# Fitting a minibinder to a Streptomyces decarboxylase

How does a small protein grip a surface where greasy side chains lie among charged ones? It has to cover the hydrocarbon while leaving each polar group either a partner or access to water. That is the problem at this largely helical site on carboxymuconolactone decarboxylase from an unclassified Streptomyces.

The target sequence: MSARTAAAVALLKESPETLDGFLKLSAIFESTTLDPHSRETVVLTVAERHQCHLCVDMHEAKMAALGPAPDAERLAAVRTFTLRVLASSGAVSDEDLAAFAKAGYTRRNALEVVLGVGTYTLSTFANRLTRAA

The starting minibinder, 72 residues long: QLSPEELAAQVLFMMYQTMSEYPDDGEARPAFRRRLQYLAENDLITEEEVEEYIELFEELMEEYERFRERAR

A model of the two together, with the target as the first chain:
């Protein structure tokens, strides 16, 4: 058995509030105005930043189950914007915002990308904090 | 190939994601087992580890259920 996973679960049991927060935030993110393909693109981008190969595989399967994306250029734009949010800690440039808007995303969508980044950063930080070794 | 640290982080992510996708515990448990069995079929974990991870998932779900009962 992985002692790291057992220690992580034990520590997460100390703060069920943290798990509750993730579950609520993920449900809210899934109800945003971002279309499902865009939402999965945000999550995949964050999972790749986590270097979580199994998470990427799981979300790629979820993306495939959505069927073909109607606009690959639009998804490339939300991926790029998500990477810029991550790289700048949210301080994206005016050019980044303009490119995102040009791809058909709204200012509301920009905040919803931040919500997705925050939700999946929460789970990453909690996982890493709980390392026992 | 995954280091022990990477595997632990990914299994925990799978627990969170499974609970998010299946709010009903009766559906979450078999869904998580299927995901673990896929890992075992691909030689990423052993069959013994599948059962160990299931036990850990059960512990997490039980603690979360107790939390929700207290919050009533």

Every structure and every effect on binding here is computed rather than measured. The binder meets the target mainly through its first and third helices. Each variant is made from the best design so far, the template, and is compared with it.

## Along the first and third helices

Take E to D at position 5 with L to R at position 60. Binder E5, in the first helix, forms a salt bridge with target R4, while L60, in the third, rests against target V9 and L19. Is the pair beneficial, detrimental or neutral?

Detrimental, by prediction. The variant finds no reliable placement on the target. A charged arginine among hydrocarbon side chains is a plausible cause, though the shorter acid may share the blame.

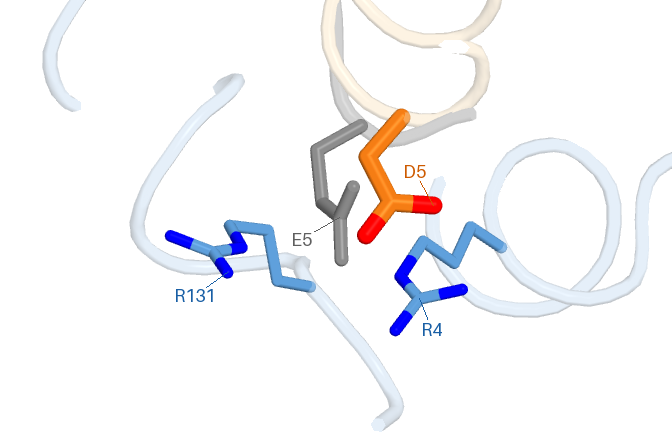
E to D at position 5 near target R4 and R131, with the variant laid onto the template's pose, the old side chain gray, the new one orange and target residues blue. In every panel, a dashed line is a polar contact in that particular model; some don't hold up in repeat predictions, and the text doesn't count them.

Next come A to Y at position 8 and S to Y at position 20. Binder A8 touches target R4 and T5, and S20 hydrogen-bonds to target S26. What should we expect?

Probably diminished binding. In the model, Y8 meets target T5, A8 and R131, while Y20 lies against target S26, A27 and E30 without the hydrogen bond. Either ring may be too bulky for its place.

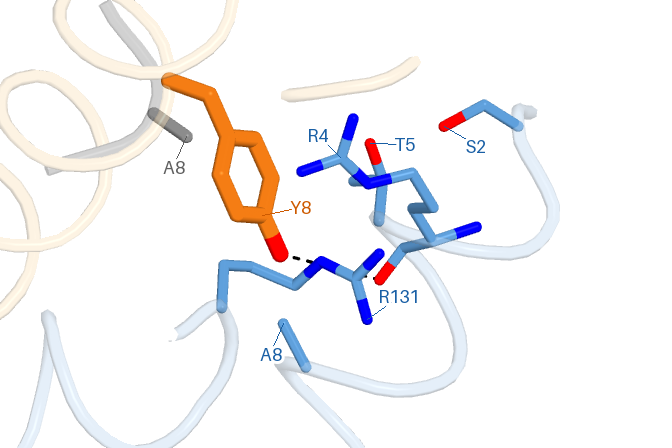
A to Y at position 8, with target S2, R4, T5, A8 and R131.

Binder E59 forms a salt bridge with target K13. If E to F at position 59 is the only difference from the template, does binding stay the same?

No, it is predicted to decrease, and no convincing bound arrangement emerges. Phenylalanine cannot balance the lysine's charge, so the lost salt bridge is the likely cost.

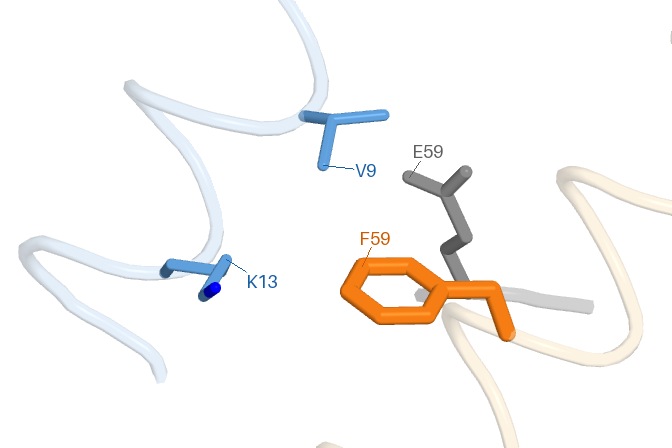
E to F at position 59, with target V9 and K13.

Binder M19 touches target L19 and L23, next to where binder L60 meets target V9 and L19. Tighter or looser after M to W at position 19 and L to Y at position 60?

Looser, the prediction says, again without a trustworthy pose. Large aromatics may overfill this patch, although we cannot separate their effects.

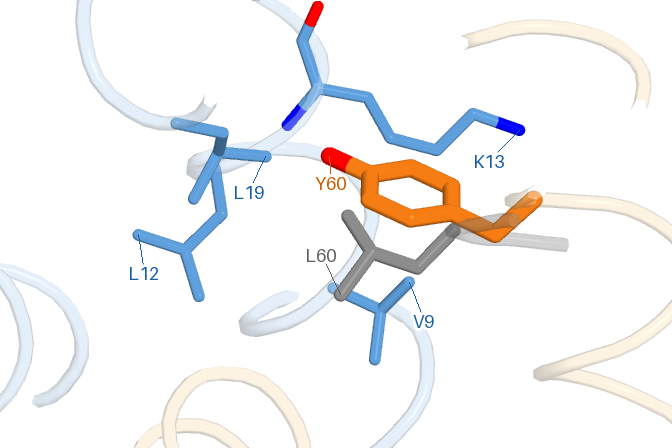
L to Y at position 60, with target V9, L12, K13 and L19.

Now consider Q to D at position 17 with F to Y at position 67. Binder Q17 leans on target M58, and F67 covers target P16, E17 and D20. Would you call this helpful, harmful or neutral?

Helpful, with a large predicted gain, and both edits enter the template. D17 stays against target M58, while Y67 keeps the ring's contacts and adds a hydrogen bond to target D20. Elsewhere, binder E6 gains salt bridges to target R128 and R131, and binder S20 loses its bond to target S26. The added hydroxyl is an attractive explanation, but the aspartate could matter as much.

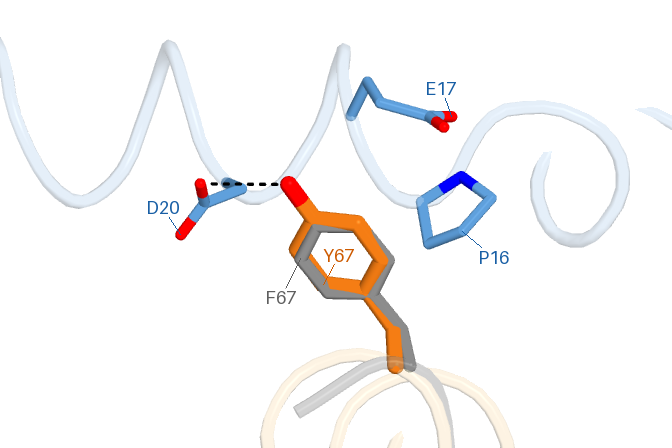
F to Y at position 67, with target P16, E17 and D20.

## Around the target's amino terminus

Binder E52 touches target M1 and hydrogen-bonds to its backbone. What is the expected result of E to Y at position 52?

Probably weaker binding. Y52 bonds to the backbone of target S2 instead, and binder L56 also loses touch with M1. A flexible acid may suit the end of the target chain better than a rigid ring.

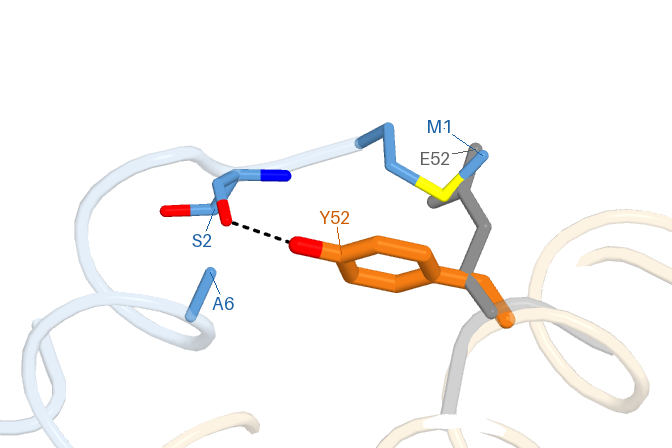
E to Y at position 52, with target M1, S2 and A6.

Binder P4 has no steady partner, and M19 still lies on target L19 and L23. With only P to D at position 4 and M to L at position 19, would binding hold level?

No, it is predicted to fall sharply. D4 gains a salt bridge to target R4, but the new leucine only grazes target L23, and binder Q10 loses a backbone bond to target Q51. Replacing proline may shift the first helix, or leucine may fit poorly in this template.

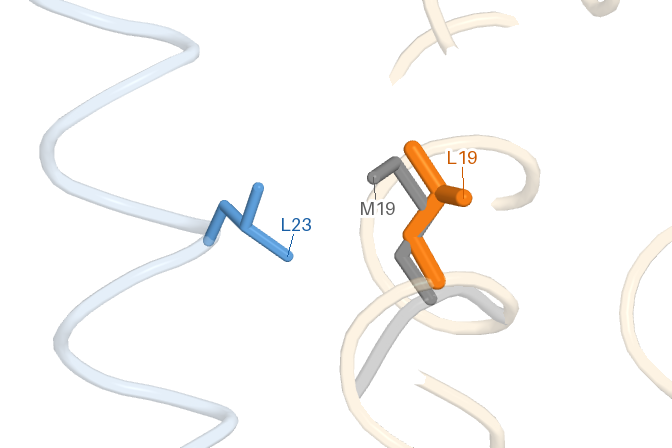
M to L at position 19 near target L23, with the old binder laid onto the new pose.

## Beside target L54

Binder Q10 hydrogen-bonds to the backbone of target Q51, H53 and L54, while E5 pairs with target R4. Tighter or looser after E to Q at position 5 and Q to R at position 10?

Looser, as computed. Q5 touches target A133, R10 merely brushes target L54, and binder E6 loses its salt bridges. Glutamine's amide both donates and accepts hydrogen bonds, and the longer arginine, only a donor, probably cannot take its place.

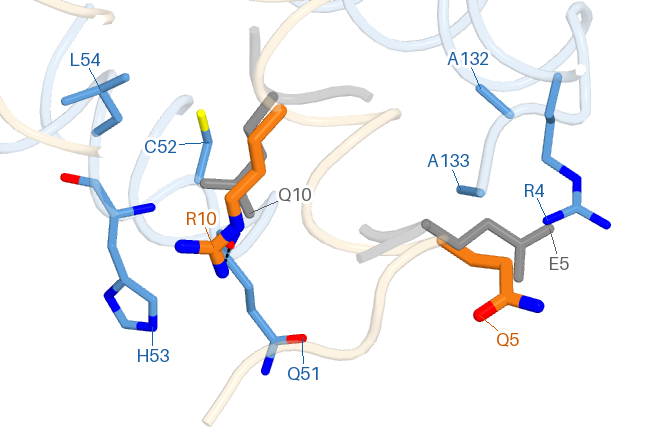
Q to R at position 10 and E to Q at position 5, with target R4, Q51 through L54, A132 and A133.

Binder L7 makes only glancing contact with target L54. Which label fits L to V at position 7: beneficial, detrimental or neutral?

Beneficial in the prediction, so V7 joins the template. Valine hardly touches L54 either, but binder L2, M15 and L60 gain contacts with target L54, V9 and L12, respectively, while the E6 salt bridges disappear. The local contact does not explain the gain; perhaps the smaller side chain lets the binder settle differently.

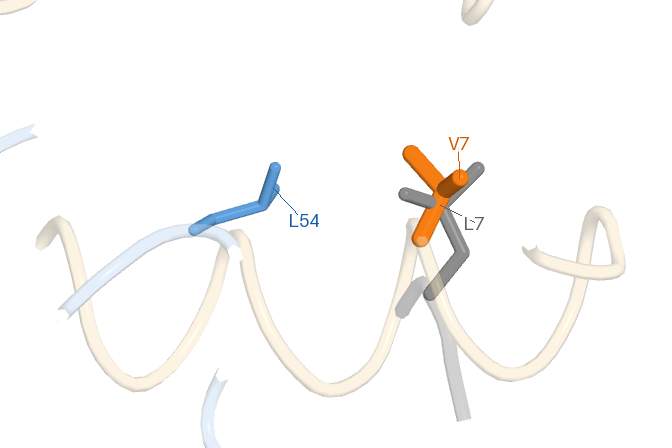
L to V at position 7, with target L54.

In this template, binder E5 only skims target R131, and Q10 bonds to the backbone of target H53 and L54. What do we expect now from E to Q at position 5 with Q to R at position 10?

Binding is again predicted to diminish. Q5 has no steady partner, and R10 rests on target L54 without the backbone bonds. Since E5 has little contact to lose here, suspicion falls mainly on position 10.

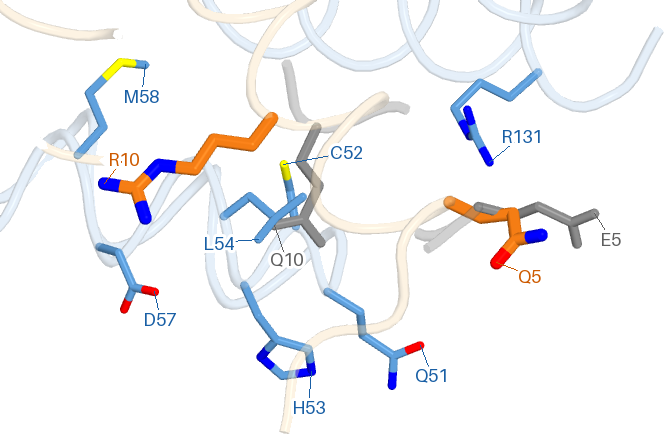
Q to R at position 10 and E to Q at position 5, with target Q51 through L54, D57, M58 and R131.

## Between target F22 and T124

Binder S20 now sits against target F22. If S to T at position 20 is the sole edit, does binding remain the same?

No, predicted binding drops steeply. T20 touches target F22, L23 and S26, so lost contact is not the explanation. The extra methyl may crowd the site, or branching near the backbone may strain the helix.

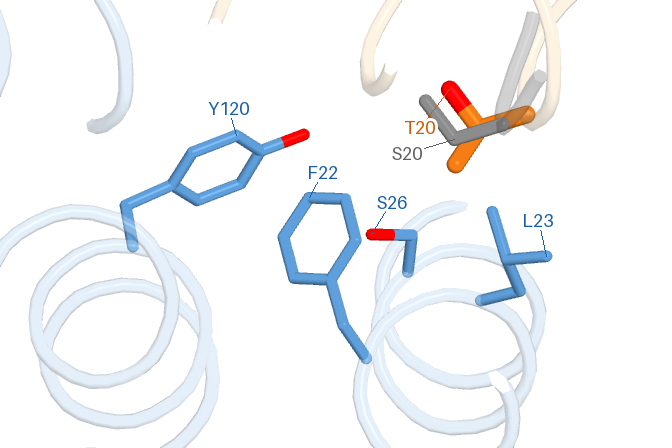
S to T at position 20, with target F22, L23, S26 and Y120.

Binder F13 spreads across target C52, C55, T124, N127 and R128, and M19 covers target L19 and L23. Tighter or looser with F to T at position 13 and M to L at position 19?

Tighter, by prediction, and both edits are carried forward. T13 fits against target C52, C55, S123 and T124, the leucine makes only faint contact, and binder E6 regains both salt bridges. Removing the ring may let the helix seat better. The same leucine has now appeared in a loss and a gain, so its own contribution remains uncertain.

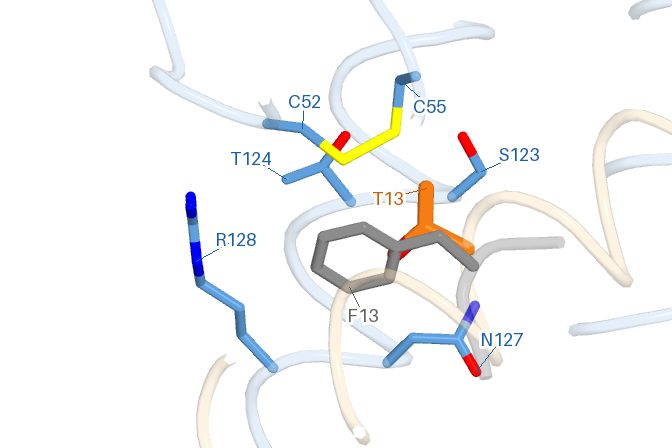
F to T at position 13, with target C52, C55, S123, T124, N127 and R128.

Try S to K at position 20 with E to N at position 63. Binder S20 touches target F22, and E63 touches target K13. Is this a benefit, a detriment or neither?

A large predicted detriment. K20 forms a salt bridge with target E30 and a hydrogen bond to target Y120, but also approaches the positive target K62. N63 bonds to the backbone of target K13. Repulsion may contribute, though excess size at position 20 would also fit the tyrosine and threonine results.

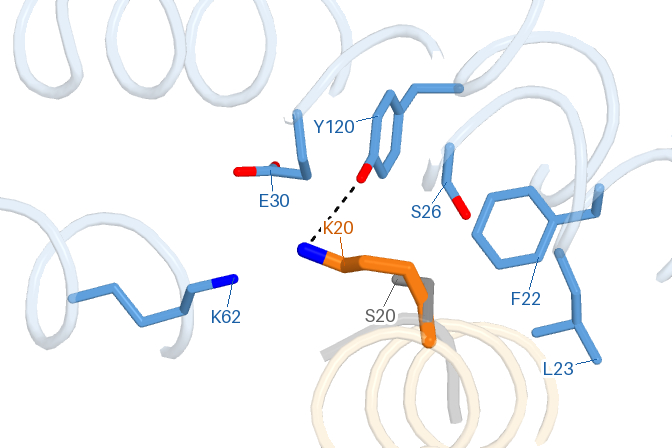
S to K at position 20, with target F22, L23, S26, E30, K62 and Y120.

## The rim near target R4

Binder P4 now just reaches target R4, and Y53 has no steady contact. What outcome is likely for P to D at position 4 with Y to F at position 53?

Reduced binding is predicted. D4 finds no lasting partner, F53 meets target M1 and T5, and binder L12 loses contact with target T130. Other contacts come and go, leaving no clear cause.

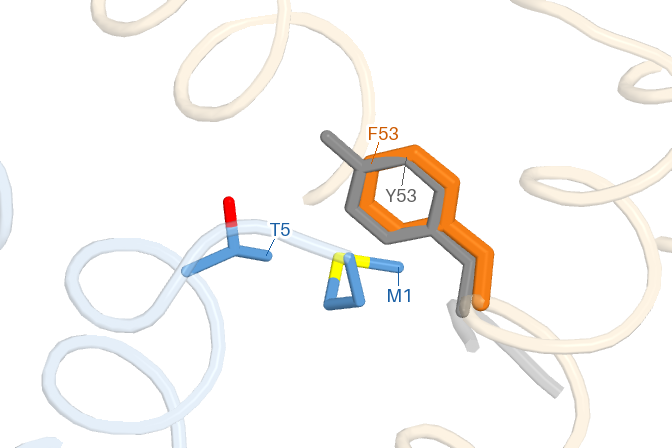
Y to F at position 53, with target M1 and T5.

Suppose P to D at position 4, beside target R4, comes instead with R to K at position 68, where the binder's arginine has no regular target partner. Would binding match the template's?

No, it is expected to decrease. Neither new residue holds on to the target. Every variant containing D4 has lost ground, which suggests that proline helps shape the start of the helix, although that edit is never tested alone.

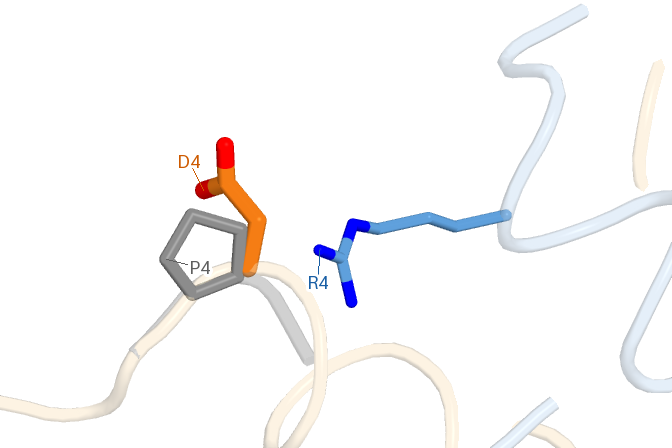
P to D at position 4, with target R4.

## The face around target N127

Binder L12 lies against target N127 and T130, and S20 against target F22. Tighter or looser after L to Q at position 12 and S to K at position 20?

Much looser, as modelled. Q12 touches target L12 and N127 and hydrogen-bonds to T130. K20 again sits near both target E30 and K62, while binder T13 loses target C52 and T124. The lysine is the recurring suspect, though giving up a hydrophobic leucine may also cost something.

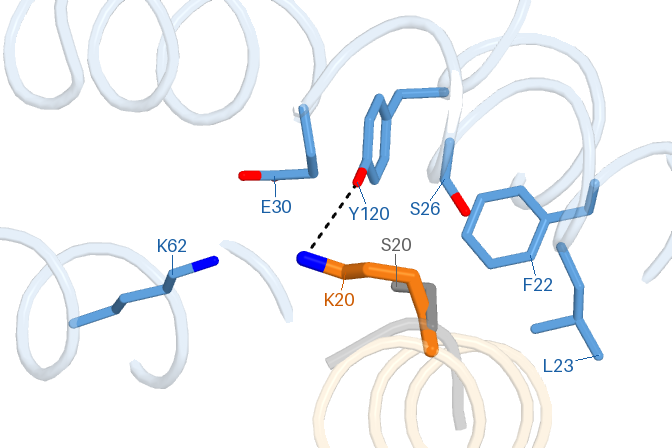
S to K at position 20, with target F22, L23, S26, E30, K62 and Y120.

Binder S3, in a loop, brushes target R131, while Y16 nestles among target L12, L19, F22, S123 and N127. How would you label S to P at position 3 with Y to E at position 16: beneficial, detrimental or neutral?

Strongly detrimental, by prediction. P3 makes no steady contact. E16 keeps target L19 and F22 and hydrogen-bonds to N127, but no longer reaches target L12 or S123. The likely penalty is a charge replacing a ring in largely hydrophobic surroundings, though the proline may contribute.

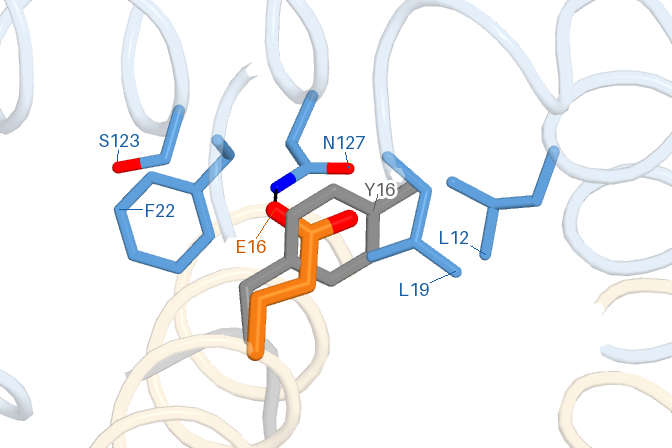
Y to E at position 16, with target L12, L19, F22, S123 and N127.

## The whole interface

The best design carries L to V at position 7, F to T at position 13, Q to D at position 17, M to L at position 19 and F to Y at position 67. It is predicted to bind far better than the start, and its interface is modelled with confidence.

Its sequence: QLSPEEVAAQVLTMMYDTLSEYPDDGEARPAFRRRLQYLAENDLITEEEVEEYIELFEELMEEYERYRERAR

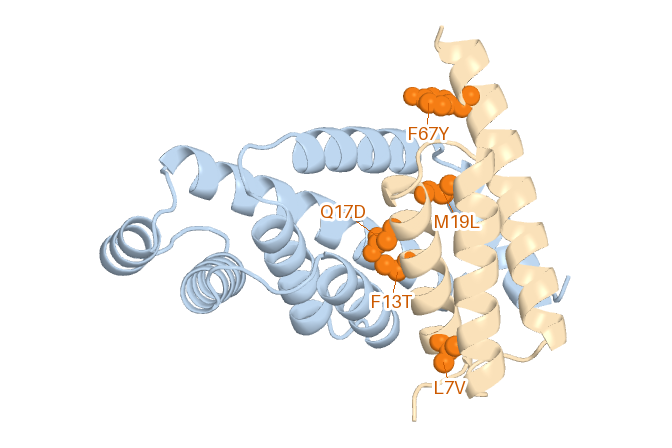
The final complex, with the target pale blue, the binder pale orange and side chains that differ from the start as orange spheres.

So what does this target want? On the binder's first helix, the predictions favor an amide at position 10 for the backbone around target H53, an aromatic at 16 for the patch around target F22, and a small serine at 20. They also favor valine at 7 and, as parts of paired edits, a compact threonine at 13 and an aspartate at 17, which in the final model hydrogen-bonds to target H59 and S123.

On the third helix, they favor acids at 52 and 59 for the target's amino terminus and K13, leucine at 60 against target L12 and L19, and tyrosine at 67 for target D20.

They argue against enlarging position 20 or trading either of those acids for a ring. Less directly, since the evidence comes from paired edits, they discourage charges at 10, 16 and 60, and aspartate in place of binder P4.